Student: The target is a GGDEF domain-containing protein from Pseudomonadota, possibly just one domain of it: MSQATIELCEKFLYTLEWLLAVTKRYTSQVHFGLVHINFSNPRLLGDTYGAQEATHKLDQILINLQAAFRKTDLVARDGVDFWVLVPFTPTDEILADKIREIIAIASQSSLEIVERDISIFSLPFCVPELNQDYTAAEFLAYLKKNHVRLASHKIVLPPVTS

The starting binder is a nanobody, numbered sequentially rather than by an antibody scheme: EVQLVESGGGLVQPGGSLRLSCAASDYTLSRYPMGWYRQAPGKGREFVAAISALGKTEYADSVKGRFTISRDNSKNTVYLQMNSLRAEDTAVYYCAARKIMDDEPDYWGQGTQVTVSS

Predicted starting complex, target first:
């Protein structure tokens, strides 16, 4: 991963950890969305482009997401996973439609060959098991593992075959 | 730094046509919803037409059927074809770009004057 990509990931995790702490203190006053985007089938990306070029294309996705999201939103990449933090944003069908459009455009021409699996989480959760003291990294891992149960919206963009 | 430049404005008779263009030199317009807005003297800026990054169009009721927004991503340009022009279409026309997540335009051109008069 590039140094710039690593720095964005560190900034994202630091900010998320802080927001999780703030949300715990002020549960009725702080709301935010988390968006998870997974480019399924990294094997096909590696077979099609090779590891170095696939990584470059995924870094370009990060740039494209930054152009589409607000100045107040944060974007991070971890391999074939992307995370977006959208502060004070209702996690409704309007947001889901915007996310669908953003990811479709960002992945055009080269990364449409794989499925993109998108989960939108509305935070804070009302589920008691999430009141534990997670680090930001542990929290994101938990969301990935439990995305079917925890996401308020699921979106799947199928591969575009030629 | 986003710079949007409009062109194609001018003086035209009622019933005439003009085509406005909006180009950017440092910026790939294909990633953005684009729109046209206009401002008549003494009035606020009003929506005219929009085109999404995927090509879906929307029009103000006052221009439906007469105006057509389009984009040519190979030329990094957005167009507004204005037909059957009326005196009330007289305004400064602005090109605007919006990030998909924003509710309002993020970037504006400086405008081009359209005058419809006999």
């Amino acid at each position: 991963m590039s140094q710039a990509t690593i720095e964005l990931c560190e900034k994202f995790l630091y900010t998320l950890e802080w927001l999780l702490a703030v949300t715990k203190r002020y549960t009725s006053q702080v709301h935010f969305g988390l968006v998870h985007i997974n480019f399924s089938n990294p094997r096909l990306l590696g077979d099609t482009y090779g590891a170095q070029e696939a990584t470059h294309k995924l870094d370009q996705i990060l740039i494209n997401l930054q152009a589409a999201f607000r100045k107040t939103d944060l974007v991070a990449r971890d391999g074939v996973d992307f995370w977006v933090l959208v502060p004070f944003t209702p996690t409704d069908e309007i947001l889901a439609d915007k996310i669908r459009e953003i990811i479709a455009i960002a992945s055009q021409s080269s990364l449409e060959i794989v499925e993109r699996d998108i989960s939108i989480f509305s935070l804070p959760f009302c589920v008691p098991e999430l009141n534990q003291d997670y680090t930001a990294a542990e929290f994101l891992a938990y969301l990935k593992k439990n995305h079917v149960r925890l996401a308020s919206h699921k979106i799947v963009l199928p591969p575009v075959t030629s | 730094e986003v710079q949007l430049v409009e062109s194609g404005g001018g003086l035209v008779q009622p019933g005439g046509s003009l085509r406005l263009s909006c180009a950017a030199s440092d910026y790939t317009l294909s990633r953005y919803p684009m729109g046209w807005y206009r401002q008549a003297p003494g009035k606020g800026r009003e929506f005219v037409a929009a085109i999404s990054a995927l090509g879906k169009t929307e029009y103000a009721d006052s221009v439906k059927g007469r105006f057509t927004i389009s984009r040519d991503n190979s030329k990094n340009t957005v167009y507004l074809q204005m037909n059957s022009l009326r005196a009330e279409d007289t305004a400064v026309y602005y090109c605007a770009a919006r990030k998909i997540m924003d509710d309002e335009p993020d970037y504006w051109g400086q405008g081009t004057q359209v005058t419809v008069s006999s």

Where does it sit?

Tutor: Against the target's helical stretches N64 to A68 and L95 to A106, and the loop carrying F69 and R70. All structures and binding outcomes here are computed, not measured.

Student: Take binder mutations R31P, L54I, I100T and D103S. On the target, R31 hydrogen-bonds to N64, L54 touches E101 and I105, I100 lies against K98, E101 and I102, and D103 salt-bridges K98. Is this mutant neutral for binding?

Tutor: No, it's predicted to be very detrimental. No reliable pose emerges. Losing the salt bridge or hydrophobic contact could matter, but the four mutations can't be separated.

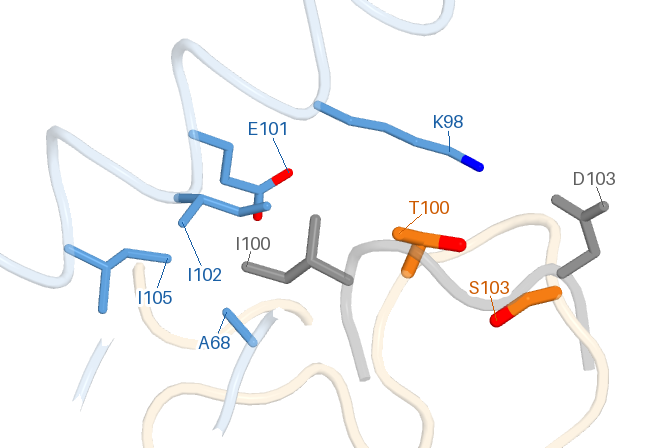
I100T and D103S overlaid on the starting pose near target A68, K98 and I102, with old side chains gray, new ones orange and target residues blue. Here and below, any dashes link polar atoms that lie close in one sampled model; a bond that most other predictions lack is treated as absent in the text.

Student: Binder S52 only grazes target E101. Does S52R weaken or strengthen binding?

Tutor: Neither; predicted binding is about steady, so the starting design remains the current lead. R52 salt-bridges target E101, while binder R31 gains contact with I105 and A53 a backbone hydrogen bond to E101. Perhaps the charge pair only repays the cost of shedding water.

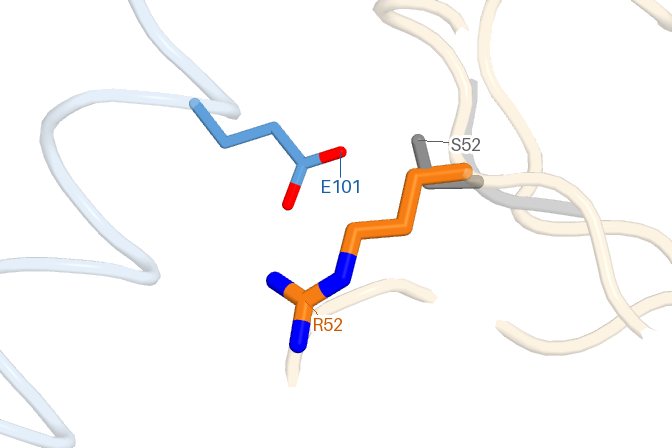
S52R beside target E101.

Student: Binder M101 makes a backbone hydrogen bond with target A68 and nestles among F69, R70, L95, K98 and I102. I only have budget for mutants that improve binding. Does M101Q qualify?

Tutor: It doesn't; predicted binding falls sharply, with no dependable pose. Glutamine is similar in length but polar, so this single mutation suggests that the pocket needs a hydrophobic occupant.

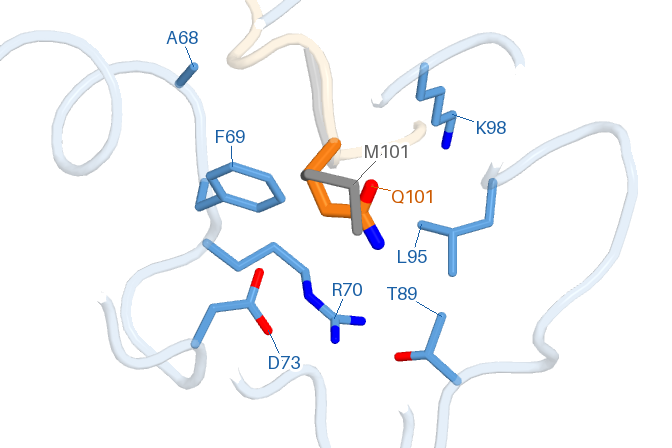
M101Q among target A68, F69, R70, L95 and K98.

Student: Binder A53 touches target I105, K99 touches A67 and bonds to F69's backbone, and I100 pairs backbones with A68. Are A53H, K99R and I100E neutral together?

Tutor: No, they're strongly detrimental in the model, and the binder's placement is uncertain. Putting a charged glutamate near target E101 and I102 is one plausible cause.

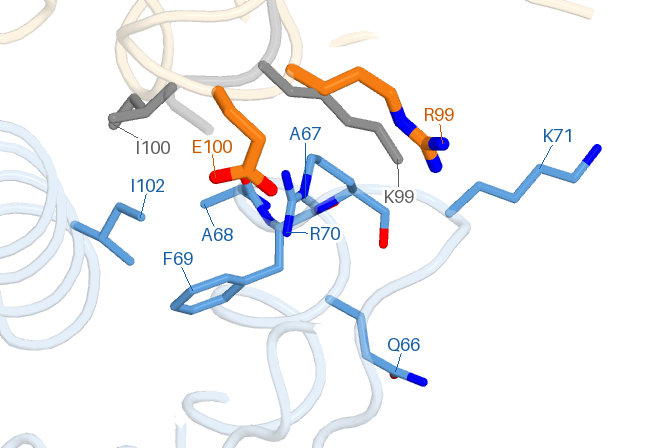
K99R and I100E overlaid on the starting pose near target A67, A68, F69 and I102.

Student: Binder Y32 brushes target A67, I100 rests against I102, and D103 pairs with K98. Do Y32F, I100N and D103N weaken or strengthen binding?

Tutor: They greatly weaken predicted binding, leaving no trustworthy pose. Every polar replacement for binder I100 so far comes in a losing mutant, which hints at a hydrophobic preference without isolating it.

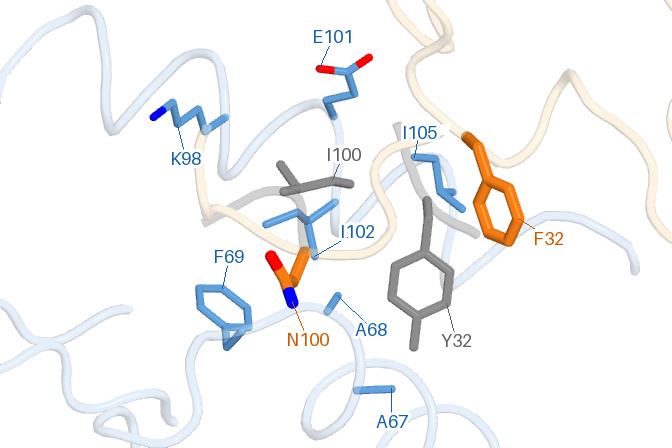
I100N and Y32F near target A67, A68, K98 and I102.

Student: Binder A53 sets its methyl group against target I105. Does A53I earn a place in my budget?

Tutor: It does; predicted binding rises greatly, and this becomes the current lead. I53 still meets target I105, probably covering that hydrophobic side chain more fully. Binder R31 and Y32 settle onto target A67, while K99 leaves A67 and bonds to Q66's backbone. Binder L54 and I100 lose contact with target E101.

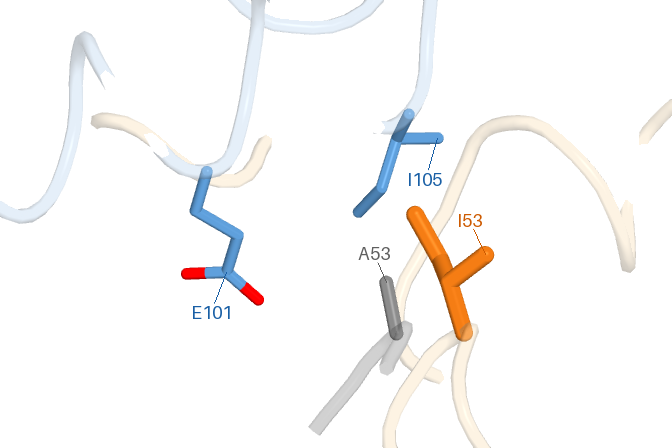
A53I beside target E101 and I105.

Student: Binder S30 skims target I105, I53 rests on it, D102 touches R70, and D103 salt-bridges K98. Is combining S30N, I53L, D102E and D103A neutral?

Tutor: No, it's predicted to be highly detrimental. Binder A103 has no stable contact, the other three keep their partners, and K99 regains target A67. The missing salt bridge or leucine's different shape may be responsible.

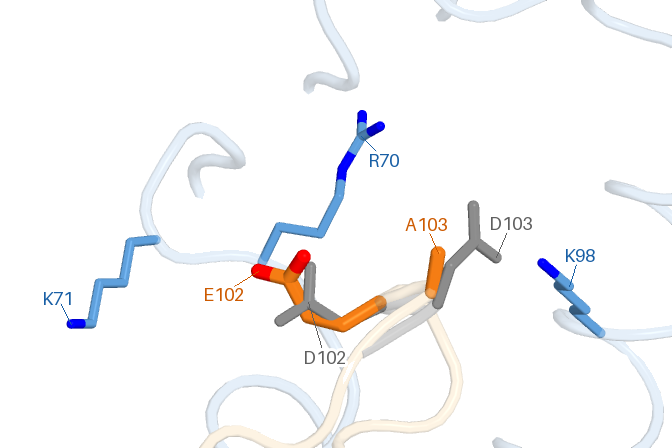
D102E and D103A near target R70, K71 and K98.

Student: Binder R31 contacts target N64 and A67, I53 meets I105, and M101 occupies the pocket by F69 and L95. Do R31N, I53L and M101F weaken or strengthen binding?

Tutor: They weaken it severely in the prediction, which settles on no clear pose. A rigid ring may fit poorly where flexible methionine sits, though the other mutations could contribute.

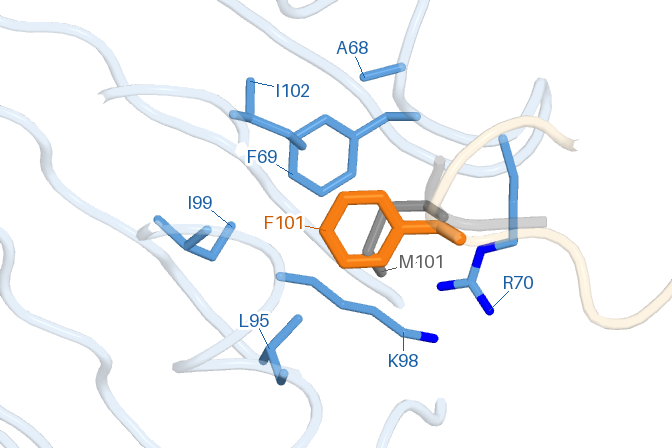
M101F among target F69, R70, L95 and I102.

Student: Binder Y32 touches target A67, L54 touches I105, I100 touches A68 and I102, and D102 touches R70. Does a mutant with Y32W, L54S, I100F and D102W qualify as an improvement?

Tutor: It doesn't; expected binding drops steeply. Without a credible pose, I can only suggest that three larger aromatics crowd the interface while serine gives up hydrophobic contact.

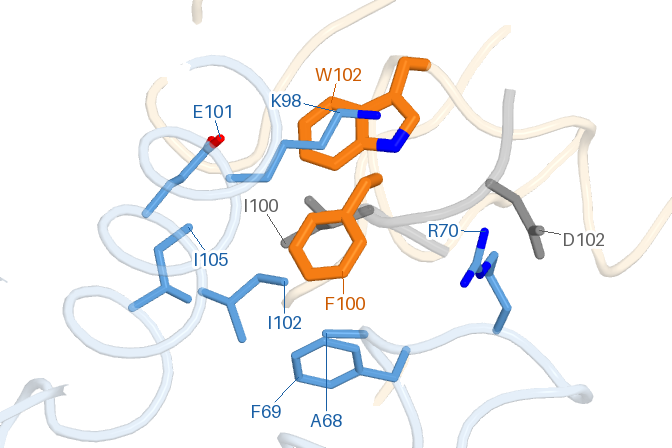
I100F and D102W overlaid on the current lead's pose near target A68, R70 and I102.

Student: Binder R31 bonds to target N64, Y32 meets A67, L54 meets I105, and K99 bonds to the Q66 and F69 backbones. Are R31I, Y32V, L54S and K99V neutral?

Tutor: No, they're computed to be very harmful, and no convincing complex forms. Valine's side chain cannot replace lysine's hydrogen bonds, which is one possible explanation.

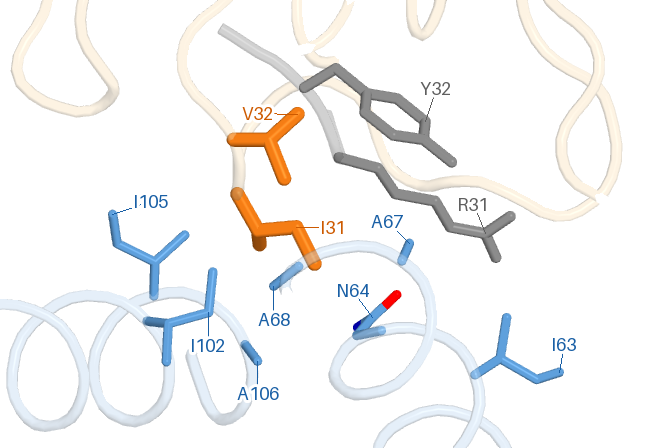
R31I and Y32V near target N64, A67, I102 and I105.

Student: Binder Y27 has no lasting contact, while R31, L54 and K99 have the partners just described. Do Y27H, R31I, L54I and K99R weaken or strengthen binding?

Tutor: They strengthen predicted binding, and all four join the current lead. Binder I31 now lies on target I102 and I105, I54 meets E101, R99 keeps both backbone bonds, and H27 stays unengaged. Binder I53 gains target E101 and I100 gains K98, though M101 loses I102 and D103 loses its salt bridge. Better hydrophobic coverage of the helix may explain the gain. Three of these mutations appear in earlier losers, so a losing combination doesn't condemn each member.

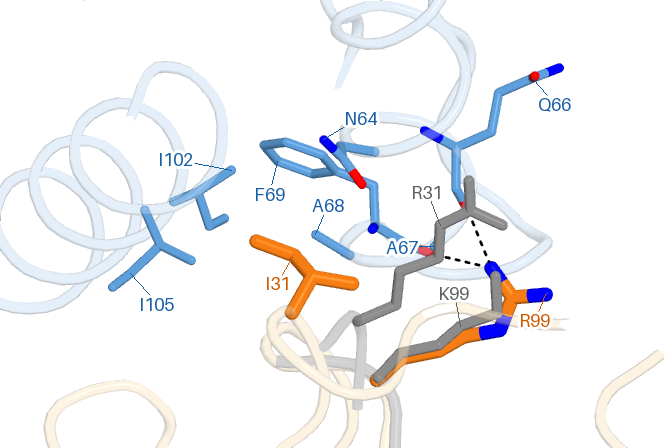
K99R and R31I near target Q66, F69, I102 and I105.

Student: Binder R99 hydrogen-bonds to the backbone of target Q66 and F69. Is R99Q worth my budget?

Tutor: It isn't; modelled binding goes far down. Q99 bonds to the target backbone at A67 and F69 and touches A68. Binder I31 trades target I105 for N64 and A68, and M101 loses its A68 backbone bond and K98 contact. A long, positive side chain may be what holds the loop in register.

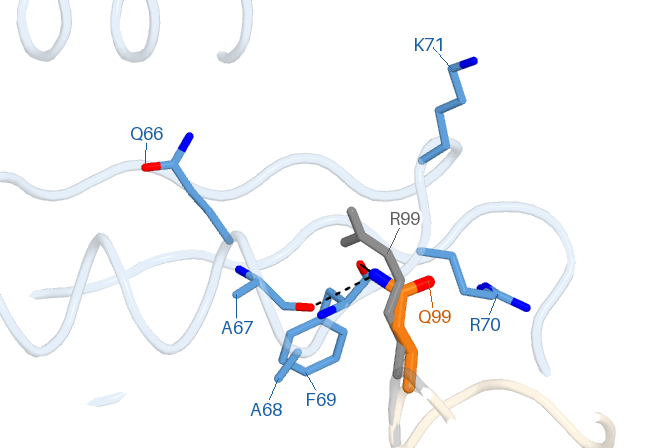
R99Q beside target Q66, A67, A68 and F69.

Student: Binder I31, I53 and I54 together cover target E101, I102 and I105, and I100 touches A68, K98 and I102. Are I31L, I53K, I54V and I100T neutral?

Tutor: No, the prediction is much worse, with the pose unresolved. Lysine and threonine bring charge and polarity to largely hydrophobic contacts, which probably hurts.

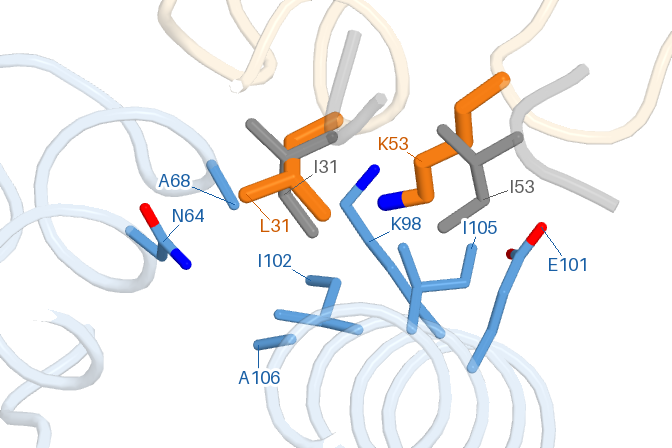
I31L and I53K near target E101, I102 and I105.

Student: Binder I31 lies on target I102 and I105, I54 on E101, and I100 on A68, K98 and I102, while D102 grazes R70. Do I31R, I54L, I100V and D102Y weaken or strengthen binding?

Tutor: They weaken expected binding greatly, and there is no reliable pose to interpret. Restoring arginine at binder position 31 may undo useful hydrophobic contact, or tyrosine may be too bulky.

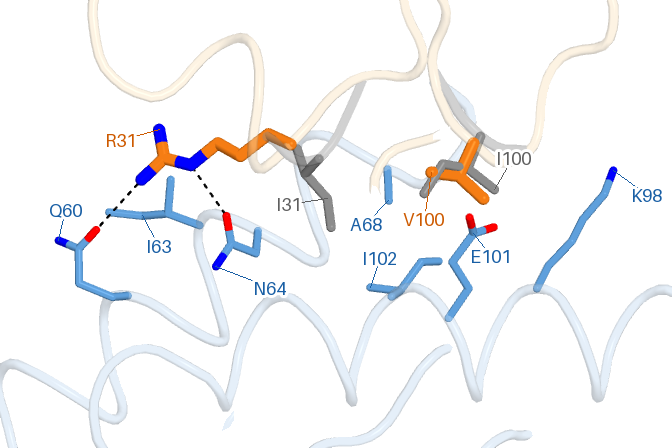
I31R and I100V near target N64, A68, K98 and I102.

Student: Binder Y32 touches target A67, I54 touches E101, R99 bonds to Q66 and F69, and D102 brushes R70. Do Y32N, I54V, R99M and D102Y make my budget?

Tutor: They don't; predicted binding plunges and the placement is uncertain. Methionine has length but no side-chain hydrogen-bond donor, so lost bonds to the target backbone are a reasonable suspect.

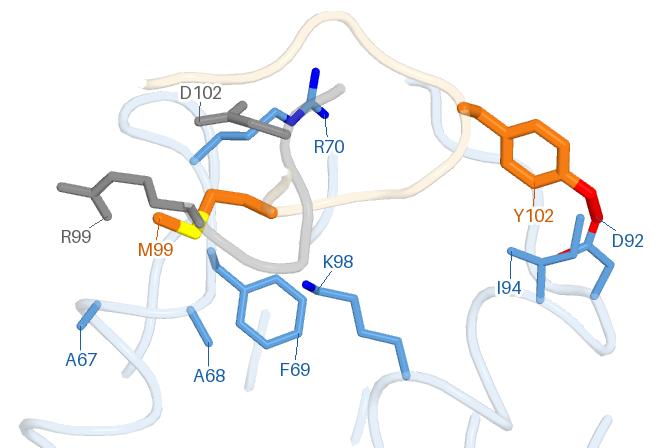
R99M and D102Y near target A67, F69, R70 and K98.

Student: Binder S30 skims target I105, I31 covers I102 and I105, M101 fills its pocket and bonds to A68, and D102 grazes R70. Are S30N, I31V, M101L and D102H neutral?

Tutor: No, they're very detrimental in the model, and the pose shifts. Binder N30 meets target I105, V31 meets A68, I102 and A106, and H102 meets R70. Binder L101 keeps the pocket contacts but lacks the A68 bond, while R99 loses target Q66 and I100 loses K98. Branched leucine may seat the loop differently, though it isn't tested alone.

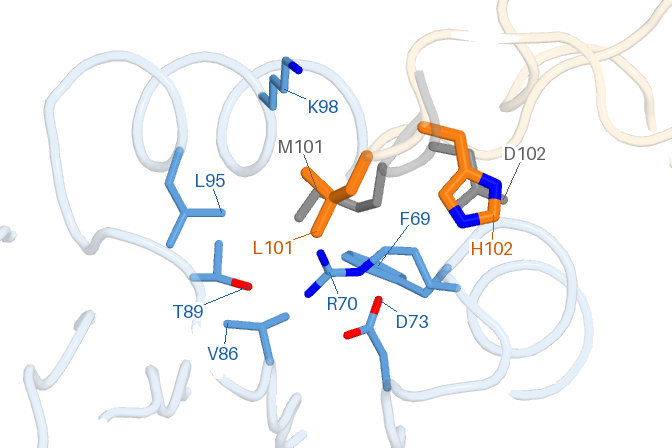
M101L and D102H near target F69, R70, L95 and K98.

Student: Binder S30 and D102 lightly touch target I105 and R70 respectively, and I53 rests on E101 and I105. Do S30D, I53L and D102K weaken or strengthen binding?

Tutor: They weaken computed binding drastically, with no dependable pose. Lysine may repel target R70. Also, every mutant carrying I53L fares badly, although always alongside other mutations.

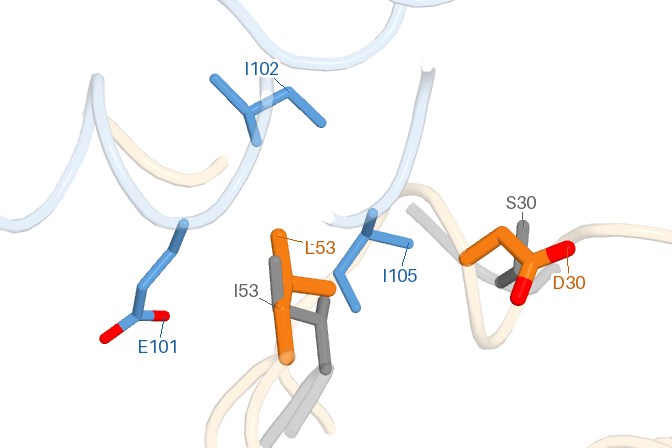
I53L and S30D near target E101, I102 and I105.

Student: Binder S30 and D102 have those same light contacts, and I100 bonds to target A68 and touches K98 and I102. Do S30A, I100V and D102E qualify for my budget?

Tutor: They qualify; predicted binding goes up, making this the current lead. Binder A30 still grazes target I105, V100 preserves isoleucine's contacts, and E102 now rests against R70. Glutamate's extra reach toward that positive residue may help, but no single mutation can take the credit.

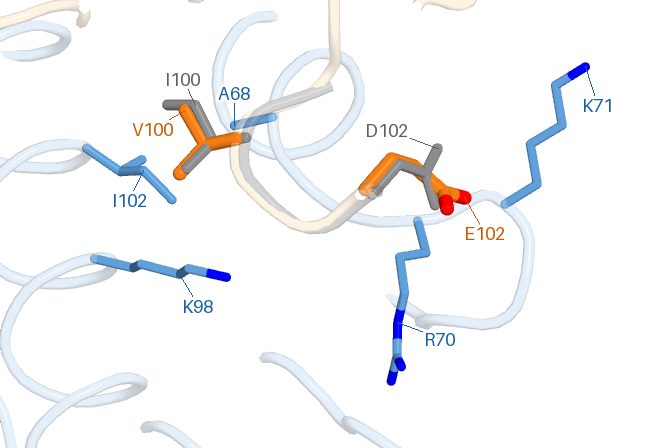
I100V and D102E near target A68, R70, K98 and I102.

Student: Which design is best overall?

Tutor: That one, carrying Y27H, S30A, R31I, A53I, L54I, K99R, I100V and D102E. It has a confidently modelled interface and far better predicted binding than the start: EVQLVESGGGLVQPGGSLRLSCAASDHTLAIYPMGWYRQAPGKGREFVAAISIIGKTEYADSVKGRFTISRDNSKNTVYLQMNSLRAEDTAVYYCAARRVMEDEPDYWGQGTQVTVSS

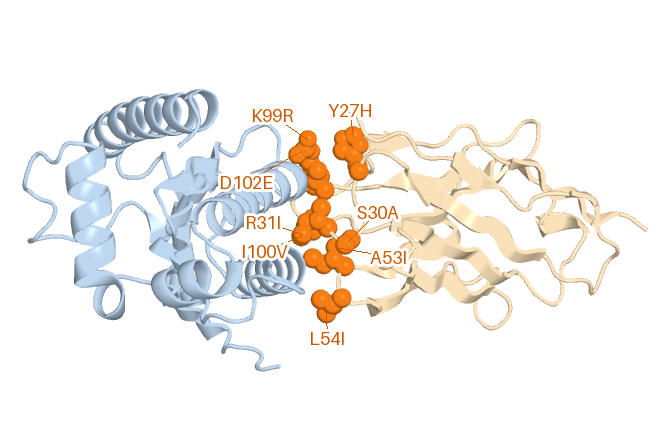
The final complex, with the target pale blue, the binder pale orange and side chains that differ from the start as orange spheres.

Student: So what does this target want from a binder?

Tutor: The predictions favor hydrophobic coverage of the target helix around E101, I102 and I105, here by isoleucines at binder positions 31, 53 and 54. The evidence is clearest for 53. Binder Y32 adds contact with target A67.

In the binder's CDR3, they favor a long, positive hydrogen-bond donor at 99 for the target backbone from Q66 to F69, valine or isoleucine at 100, and methionine at 101 for the pocket lined by target F69, R70, L95 and K98. Binder 100 and 101 both pair backbones with target A68, and an acidic residue at 102 appears to suit target R70.

They argue directly against glutamine at binder 99 or 101. More tentatively, since the evidence comes from combinations, they disfavor polar residues at 100, leucine at 53, and bulky aromatics from 100 to 102.